# Mutating an antibody against a DUF1830 domain

The target is a DUF1830 domain-containing protein from Pleurocapsales.

Target sequence: MPLNEQVVIDQTVNNMLCYYVNSTSKTQLIQVTDDLKVYWKKIVFPQQRILFEAVPEFKLEIQNNQPENIRVTKTILCQKLKVN

Starting antibody Fv (heavy chain H: and light chain L:, each numbered sequentially): VH: QVQLLESGGKLVKPGGSLRLSCAASGFTISSVEMIWIRQAPGKGLEWISYIIYYDDEKIYADSLMGRFTISRDNAKNSLYLQMNSLRTEDTAVYYCARTEIGKDKRRQFFRMTDHWGQGTLVTVSS VL: DIVMTQSPLSLPVTPGEPASISCRSSQSLLQSDGNTYLEWYLQKPGQSPQLLIYLGSYRFSGVPDRFSGSGSGTDFTLKISRVEAEDAGVYYCMQALNVRFTFGGGTKVEIK

Structure prediction before any mutation:
């Protein structure tokens, strides 16, 4: 079953409110992804928080903001970011 | 009943070290954001450190110049502040506080620093 | 860091009269999520701070309805419609737009 199709339906039904804080002193490029697709990207400035909707299985990937050396520095399962 | 109790504040000489403790009850410390705030005598409030609930990420005020370390022990439900290379300007009452994040009964997001401990006094003097 | 400026520094008030405290931030506290990240606290003499208002205008549980928070963007007001003796103390605003929290300098409310 394609993850994009399931995610769109599950995102409508199983969405949870997520809370993320860029706790670093550096600007982060973040993206929400599954094993197959990036659903959105956002720039998060130092110490900024964001709210977003995701399904538990999605991953938040954090990239450094260095154009000549972009890499994923951290991955967090969106289930961990849930607001109860 | 939610409670936060700081301890460990005392008189220390400049250059010394001190560890403050904050014992939490009525909630799980790993489920909220925790912060340290200080208040020098006759002065206002100054945030000094923050630890997030879903990760070990920690943030410090620049004024600390790397001399303090926040940590928590989930098994003891306690927050700590290790203070090194103390200076006279570190003299203050130190508060721990929790920041609760959630949705209210109308499903509205909230974020609020709703409980503060009673504070512990650190005096740095020769 | 976001600078928070409070006025007045001191506010003597007769019991039963209204009080108004102003807080201004160096940048907007309204985030793209539609929330305004401003909190108000009261520190009574000899006590730790206690939360009054969060997200700009919501009263914390148990706070009397004579307290109200208002404002948007960079200008905020805490109002006490009829001051009571137990309202004496120092009032602080705090921004929580980011997690390097900053406080206003405080407004001391004194009962005449």
């Amino acid at each position: 079953m394609p993850l994009n199709e399931q995610v769109v339906i599950d995102q409508t039904v199983n969405n949870m409110l997520c809370y993320y804080v860029n706790s670093t002193s550096k600007t982060q490029l973040i993206q929400v992804t599954d094993d197959l697709k990036v659903y959105w990207k956002k720039i998060v400035f130092p110490q900024q928080r964001i709210l977003f909707e995701a399904v538990p299985e999605f991953k938040l990937e954090i990239q450094n903001n260095q154009p000549e050396n972009i890499r994923v520095t951290k991955t967090i399962l969106c289930q961990k970011l849930k607001v109860n | 009943q939610v409670q936060l109790l700081e301890s460990g504040g005392k008189l220390v000489k400049p250059g010394g070290s001190l560890r403050l403790s904050c014992a939490a009850s009525g909630f799980t410390i790993s489920s909220v954001e925790m912060i340290w705030i200080r208040q020098a005598p006759g002065k206002g409030l100054e945030w000094i450190s923050y630890i997030i609930y879903y990760d070990d990420e920690k943030i410090y005020a620049d004024s600390l110049m790397g001399r303090f370390t926040i940590s928590r022990d989930n098994a003891k439900n306690s927050l700590y502040l290790q203070m090194n290379s103390l200076r006279t300007e570190d003299t203050a009452v130190y508060y721990c506080a929790r920041t609760e994040i959630g949705k209210d009964k109308r499903r509205q997001f909230f974020r609020m620093t709703d409980h503060w401990g009673q504070g512990t006094l650190v005096t740095v003097s020769s | 860091d976001i600078v928070m400026t409070q006025s007045p520094l001191s506010l003597p008030v007769t019991p039963g009269e209204p009080a108004s405290i102003s807080c201004r931030s160096s940048q907007s506290l309204l985030q793209s999520d539609g929330n305004t990240y401003l909190e108000w606290y009261l520190q009574k003499p000899g006590q730790s701070p206690q939360l009054l208002i969060y997200l700009g205008s919501y009263r914390f549980s148990g706070v009397p309805d004579r307290f109200s928070g208002s404002g948007s963007g960079t200008d905020f007001t805490l109002k006490i419609s009829r001051v009571e003796a137990e309202d004496a103390g120092v009032y602080y605003c705090m921004q929580a737009l980011n997690v390097r929290f900053t406080f206003g300098g405080g407004t001391k409310v004194e009962i005449k």

All structures and outcomes here are computed rather than measured, so real binding may differ.

## Step 1: H:Tyr53Arg

Can arginine replace this CDR-H2 tyrosine?

Result: Predicted affinity is lower, so the start remains the running best. The tyrosine packs against target Tyr19 and hydrogen-bonds to the Leu81 backbone. Arginine bonds to the Lys82 backbone instead and gives up the ring packing, which probably matters more.

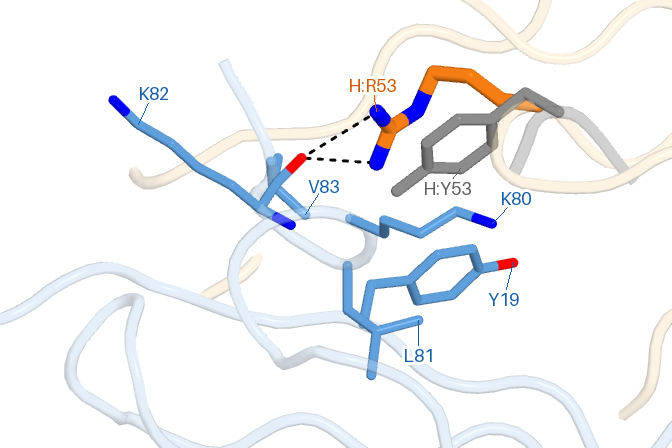
H:Tyr53Arg near target Tyr19, Leu81 and Lys82, with the old side chain gray, the new one orange and target residues blue. Here and below, any dashes link polar atoms that lie close in one sampled model; the description keeps to bonds found in a majority of the models.

## Step 2: H:Phe109Ser

What does a small polar residue do here in CDR-H3?

Result: The modelled interface deteriorates, and tyrosine 53 and phenylalanine 109 both remain in the antibody. Phenylalanine covers target Leu17, Tyr19 and Leu51, a hydrophobic patch that serine is probably too small to fill. The variant cannot be placed reliably, so its contacts are uncertain.

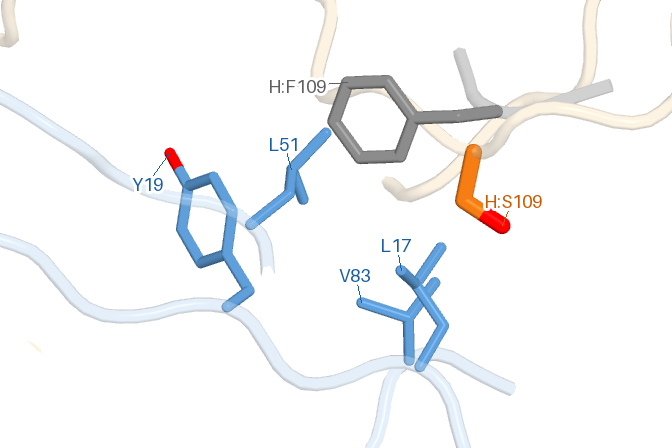
H:Phe109Ser, laid onto the earlier pose, near target Leu17, Tyr19 and Leu51.

## Step 3: L:Gln31Asn

Does the length of this CDR-L1 amide matter?

Result: Predicted affinity is essentially unchanged, and glutamine stays. Either amide hydrogen-bonds to the backbone of target Arg49. A new salt bridge from H:Glu33 to that arginine brings no clear benefit.

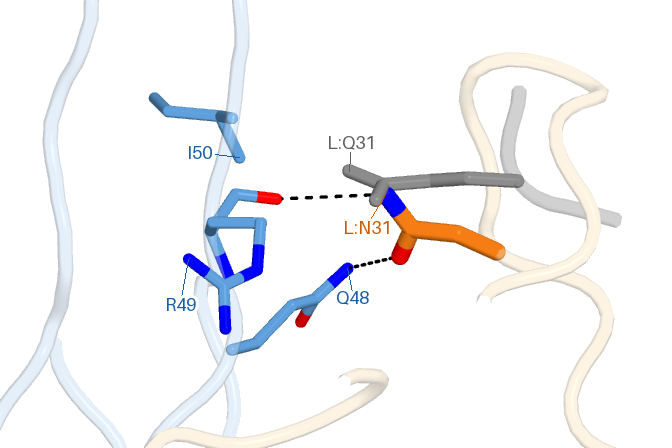
L:Gln31Asn beside target Gln48, Arg49 and Ile50.

## Step 4: H:Glu33Val/L:Tyr37Met

How do two nonpolar replacements fare?

Result: The calculation strongly disfavors the pair, which is dropped. Originally, H:Glu33 hydrogen-bonds to target Tyr19 and L:Tyr37 rests against Arg49. Valine cannot make that bond and methionine has no ring, but the variant lacks a dependable pose and neither mutation can be singled out.

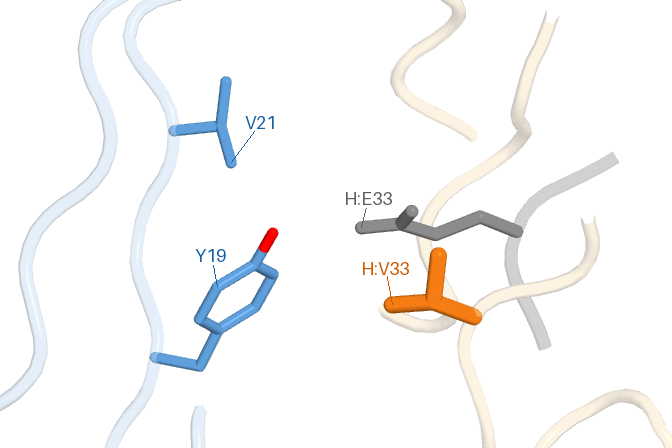
H:Glu33Val near target Tyr19 and Val21.

## Step 5: H:Tyr53Phe

What happens when this ring loses its hydroxyl?

Result: The mutation is expected to help and enters the running best. The hydrogen bond to target Leu81 disappears, while the ring stays on Tyr19 and also meets Val83. Together with step 1, this suggests that aromatic packing counts for more here than a polar bond.

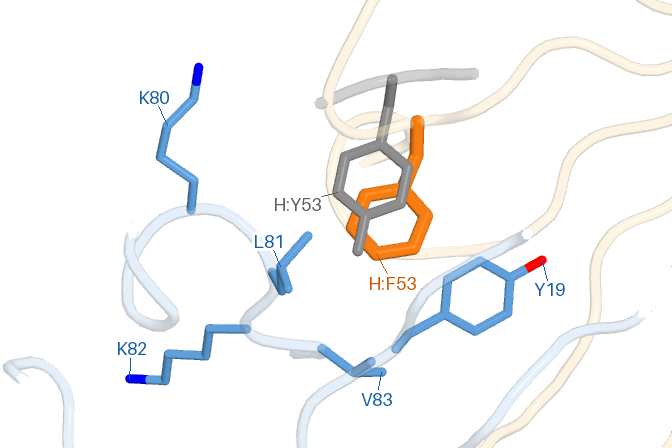
H:Tyr53Phe among target Tyr19, Leu81 and Val83.

## Step 6: L:Ser32Asp

What does a negative charge do in CDR-L1?

Result: It is expected to hurt, so serine stays. Serine has no consistent target contact at this stage, whereas aspartate forms a salt bridge with target Lys42. L:Leu97, however, leaves Gln48. An exposed charge pair may not repay the cost of shedding water.

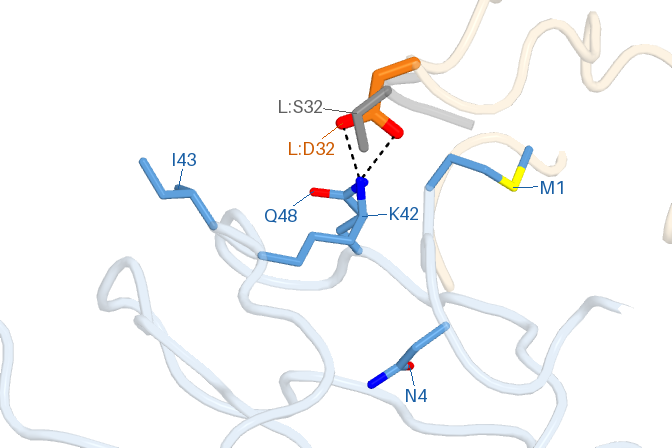
L:Ser32Asp near target Lys42 and Gln48.

## Step 7: H:Phe109Tyr/H:Arg111Tyr

How does CDR-H3 respond to two tyrosines?

Result: The modelled interface improves, and both join the running best. H:Tyr109 still covers target Leu17 and Leu51, though no longer Phe52 and Glu53. H:Arg111 had placed a positive charge beside target Arg49; tyrosine packs against Tyr19, Arg49 and Leu51 and hydrogen-bonds to the Arg49 backbone. Less repulsion and broader packing are plausible reasons, but the mutations are not tested separately.

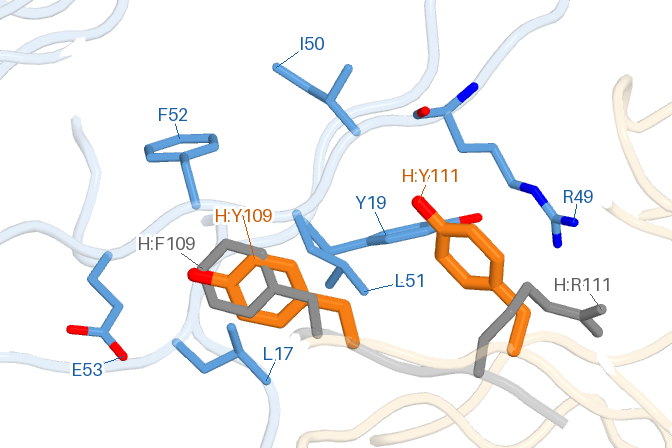
H:Phe109Tyr/H:Arg111Tyr with target Leu17, Tyr19, Arg49 and Leu51.

## Step 8: H:Thr99Ile

Does a residue on the fringe of the contact matter?

Result: Predicted affinity is higher, and isoleucine is carried forward. Both side chains only graze target Arg49, so the contacts do not explain the gain. Isoleucine may support CDR-H3 from within.

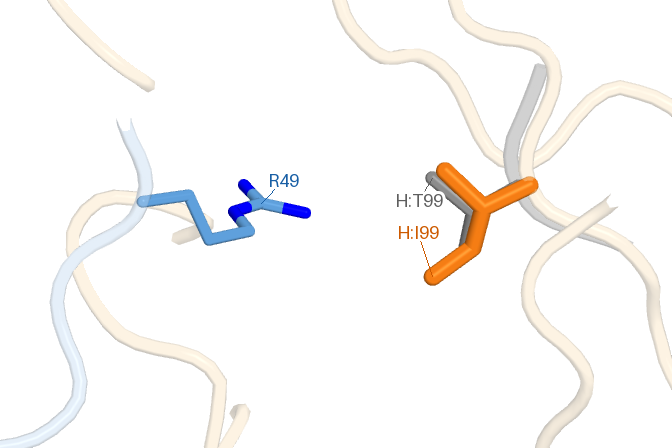
H:Thr99Ile near target Arg49.

## Step 9: H:Phe53Val/H:Ile101Val

Can smaller hydrophobic residues serve at these positions?

Result: The modelled interface deteriorates sharply, and neither valine is kept. Position 53 loses its hold on target Tyr19 and Lys82, while position 101 retains Leu51 but loses Tyr19 and Val83. The H:Glu33 bond to Tyr19 also breaks. Uncovering Tyr19 probably accounts for much of the combined loss.

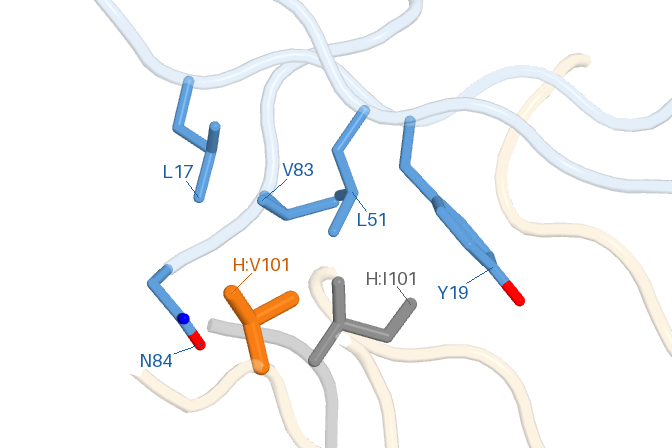
H:Ile101Val near target Tyr19, Leu51 and Val83.

## Step 10: H:Ser31Tyr

What does a larger residue do in CDR-H1?

Result: The calculation shows no real preference, so serine remains. Both residues touch Asn84 at the end of the target chain, and the ring finds no further partner.

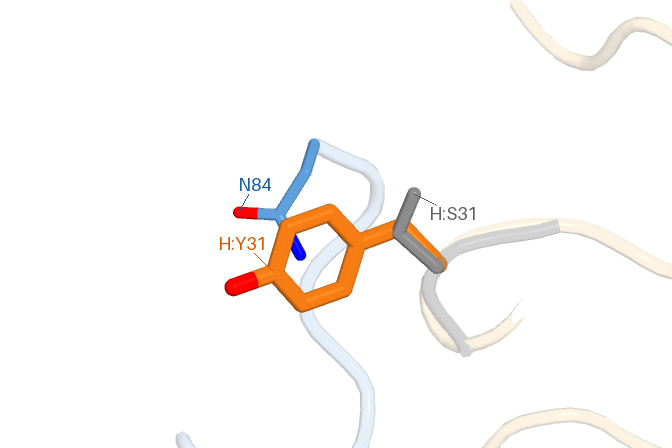
H:Ser31Tyr beside target Asn84.

## Step 11: H:Tyr54Leu/L:Val99Leu

How does leucine suit these CDR-H2 and CDR-L3 sites?

Result: Predicted affinity is much lower, and the pair is discarded. H:Leu54 still touches target Tyr19 but loses the tyrosine's packing on Tyr20 and Leu81 and its bond to the Val21 backbone. L:Leu99 keeps its backbone bond to Gln47 but no longer packs against it. The pose also shifts, making the causes hard to separate.

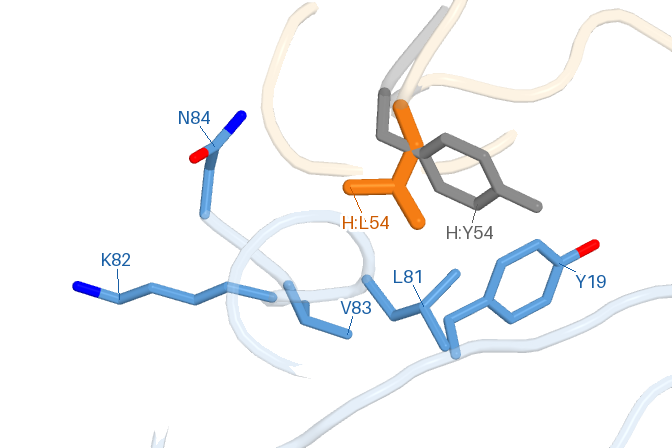
H:Tyr54Leu near target Tyr19 and Leu81, with the old binder laid onto the new pose.

## Step 12: H:Tyr54Trp

Can another aromatic residue take this place?

Result: Tryptophan is strongly disfavored by the calculation, and tyrosine stays. The larger ring packs against target Tyr20, Ile76 and Leu81 but loses Tyr19 and the Val21 backbone bond. Leucine also lacks that bond, suggesting that the site needs tyrosine's combination of shape and hydroxyl.

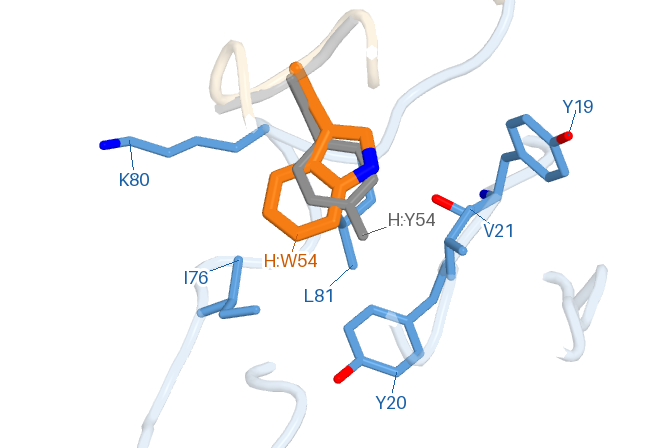
H:Tyr54Trp among target Tyr19, Tyr20, Val21, Ile76 and Leu81.

## Step 13: H:Ile52Phe/H:Tyr109Glu

What follows from adding a ring in one loop and an acid in another?

Result: The pair is expected to hurt badly and is set aside. H:Phe52 extends from target Val21 to Tyr19, Tyr20 and Leu81, while H:Tyr54 loses Tyr19 and Tyr20. H:Glu109 abandons Leu17, Leu51 and Phe52. Crowding in CDR-H2, an uncovered hydrophobic patch, or both could be responsible.

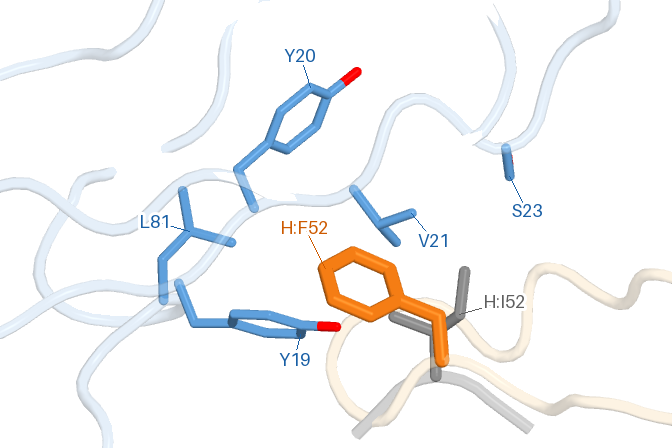
H:Ile52Phe near target Tyr19, Tyr20, Val21 and Leu81.

## Step 14: H:Ile99Leu

Are these two isomers interchangeable?

Result: Predicted affinity falls, so isoleucine remains. Isoleucine brushes target Arg49, and leucine brushes Tyr19 as well, which explains little. Since isoleucine also outperforms threonine, the position may prefer a side chain that is both hydrophobic and beta-branched.

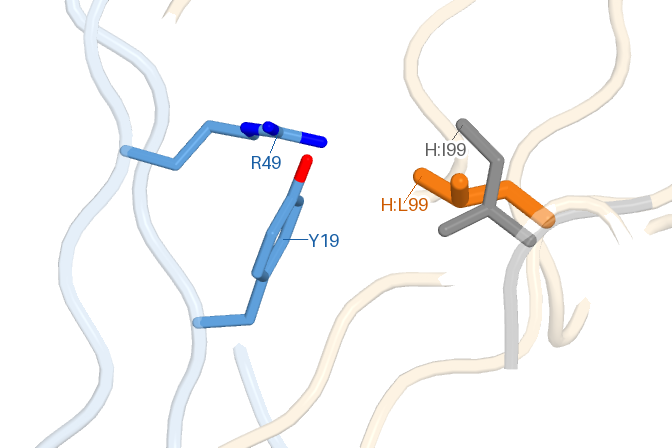
H:Ile99Leu near target Tyr19 and Arg49.

## Step 15: H:Glu33Asp

What does shortening this CDR-H1 acid do?

Result: The calculation favors aspartate, which enters the running best. Both acids pack against target Tyr19 and hydrogen-bond to it, and some packing elsewhere is lost, so the contacts offer no clear reason. The shorter side chain may hold the same bond with less loss of flexibility.

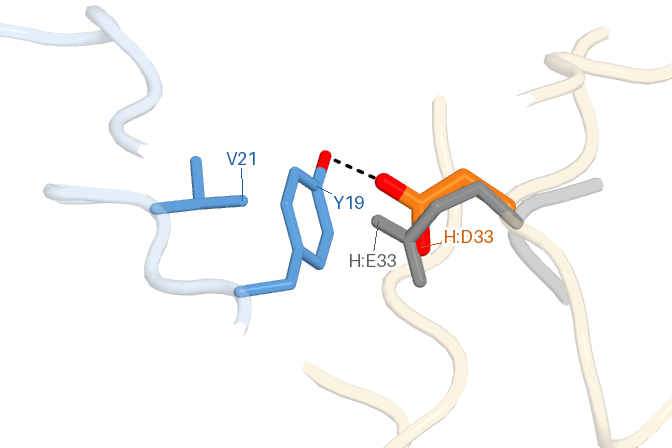
H:Glu33Asp beside target Tyr19 and Val21.

## Step 16: H:Asp33Ser

Can a hydroxyl stand in for the carboxylate?

Result: The modelled interface deteriorates, and aspartate is retained. Serine hardly reaches target Tyr19 and loses the hydrogen bond. That bond apparently outweighs the contacts H:Glu57 gains with Ser23.

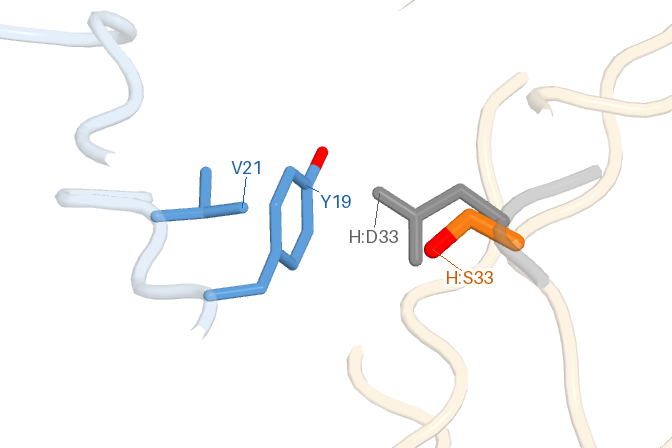
H:Asp33Ser beside target Tyr19 and Val21.

## The overall best design

The design from step 15 carries H:Glu33Asp/H:Tyr53Phe/H:Thr99Ile/H:Phe109Tyr/H:Arg111Tyr. Its interface is confidently modelled, and its predicted affinity is far higher than that of the start.

Sequence: VH: QVQLLESGGKLVKPGGSLRLSCAASGFTISSVDMIWIRQAPGKGLEWISYIIFYDDEKIYADSLMGRFTISRDNAKNSLYLQMNSLRTEDTAVYYCARIEIGKDKRRQYFYMTDHWGQGTLVTVSS VL: DIVMTQSPLSLPVTPGEPASISCRSSQSLLQSDGNTYLEWYLQKPGQSPQLLIYLGSYRFSGVPDRFSGSGSGTDFTLKISRVEAEDAGVYYCMQALNVRFTFGGGTKVEIK

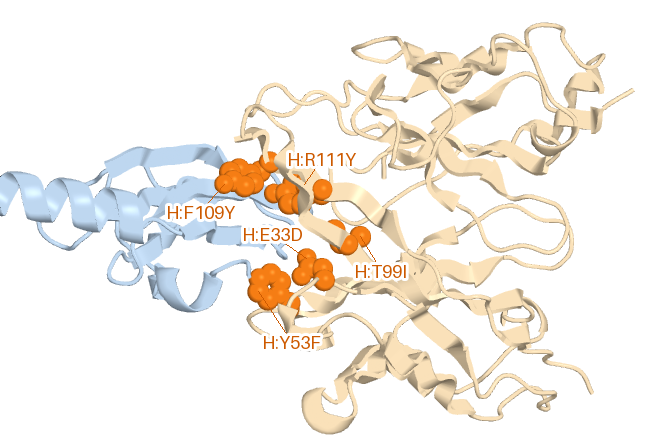
The whole complex, with the target pale blue, the binder pale orange and side chains that differ from the start as orange spheres.

## What this target wants from a binder

The predictions favor surrounding target Tyr19 with a short acid at H:33 for hydrogen bonding, and with H:Phe53 and H:Ile101 for packing. They favor tyrosine at H:54, where it also bonds to the Val21 backbone, and an aromatic ring at H:109 over Leu17 and Leu51. Beside target Arg49, the favored design has a neutral ring at H:111 and isoleucine at H:99. The unchanged light chain holds target Gln47 to Arg49 through packing and backbone hydrogen bonds, with either amide tolerated at L:31.

The predictions argue against shrinking the side chains around Tyr19 until they lose contact, putting small or charged residues on the hydrophobic patch, and replacing H:Tyr54. An added salt bridge or a bulkier ring does not by itself promise higher predicted affinity.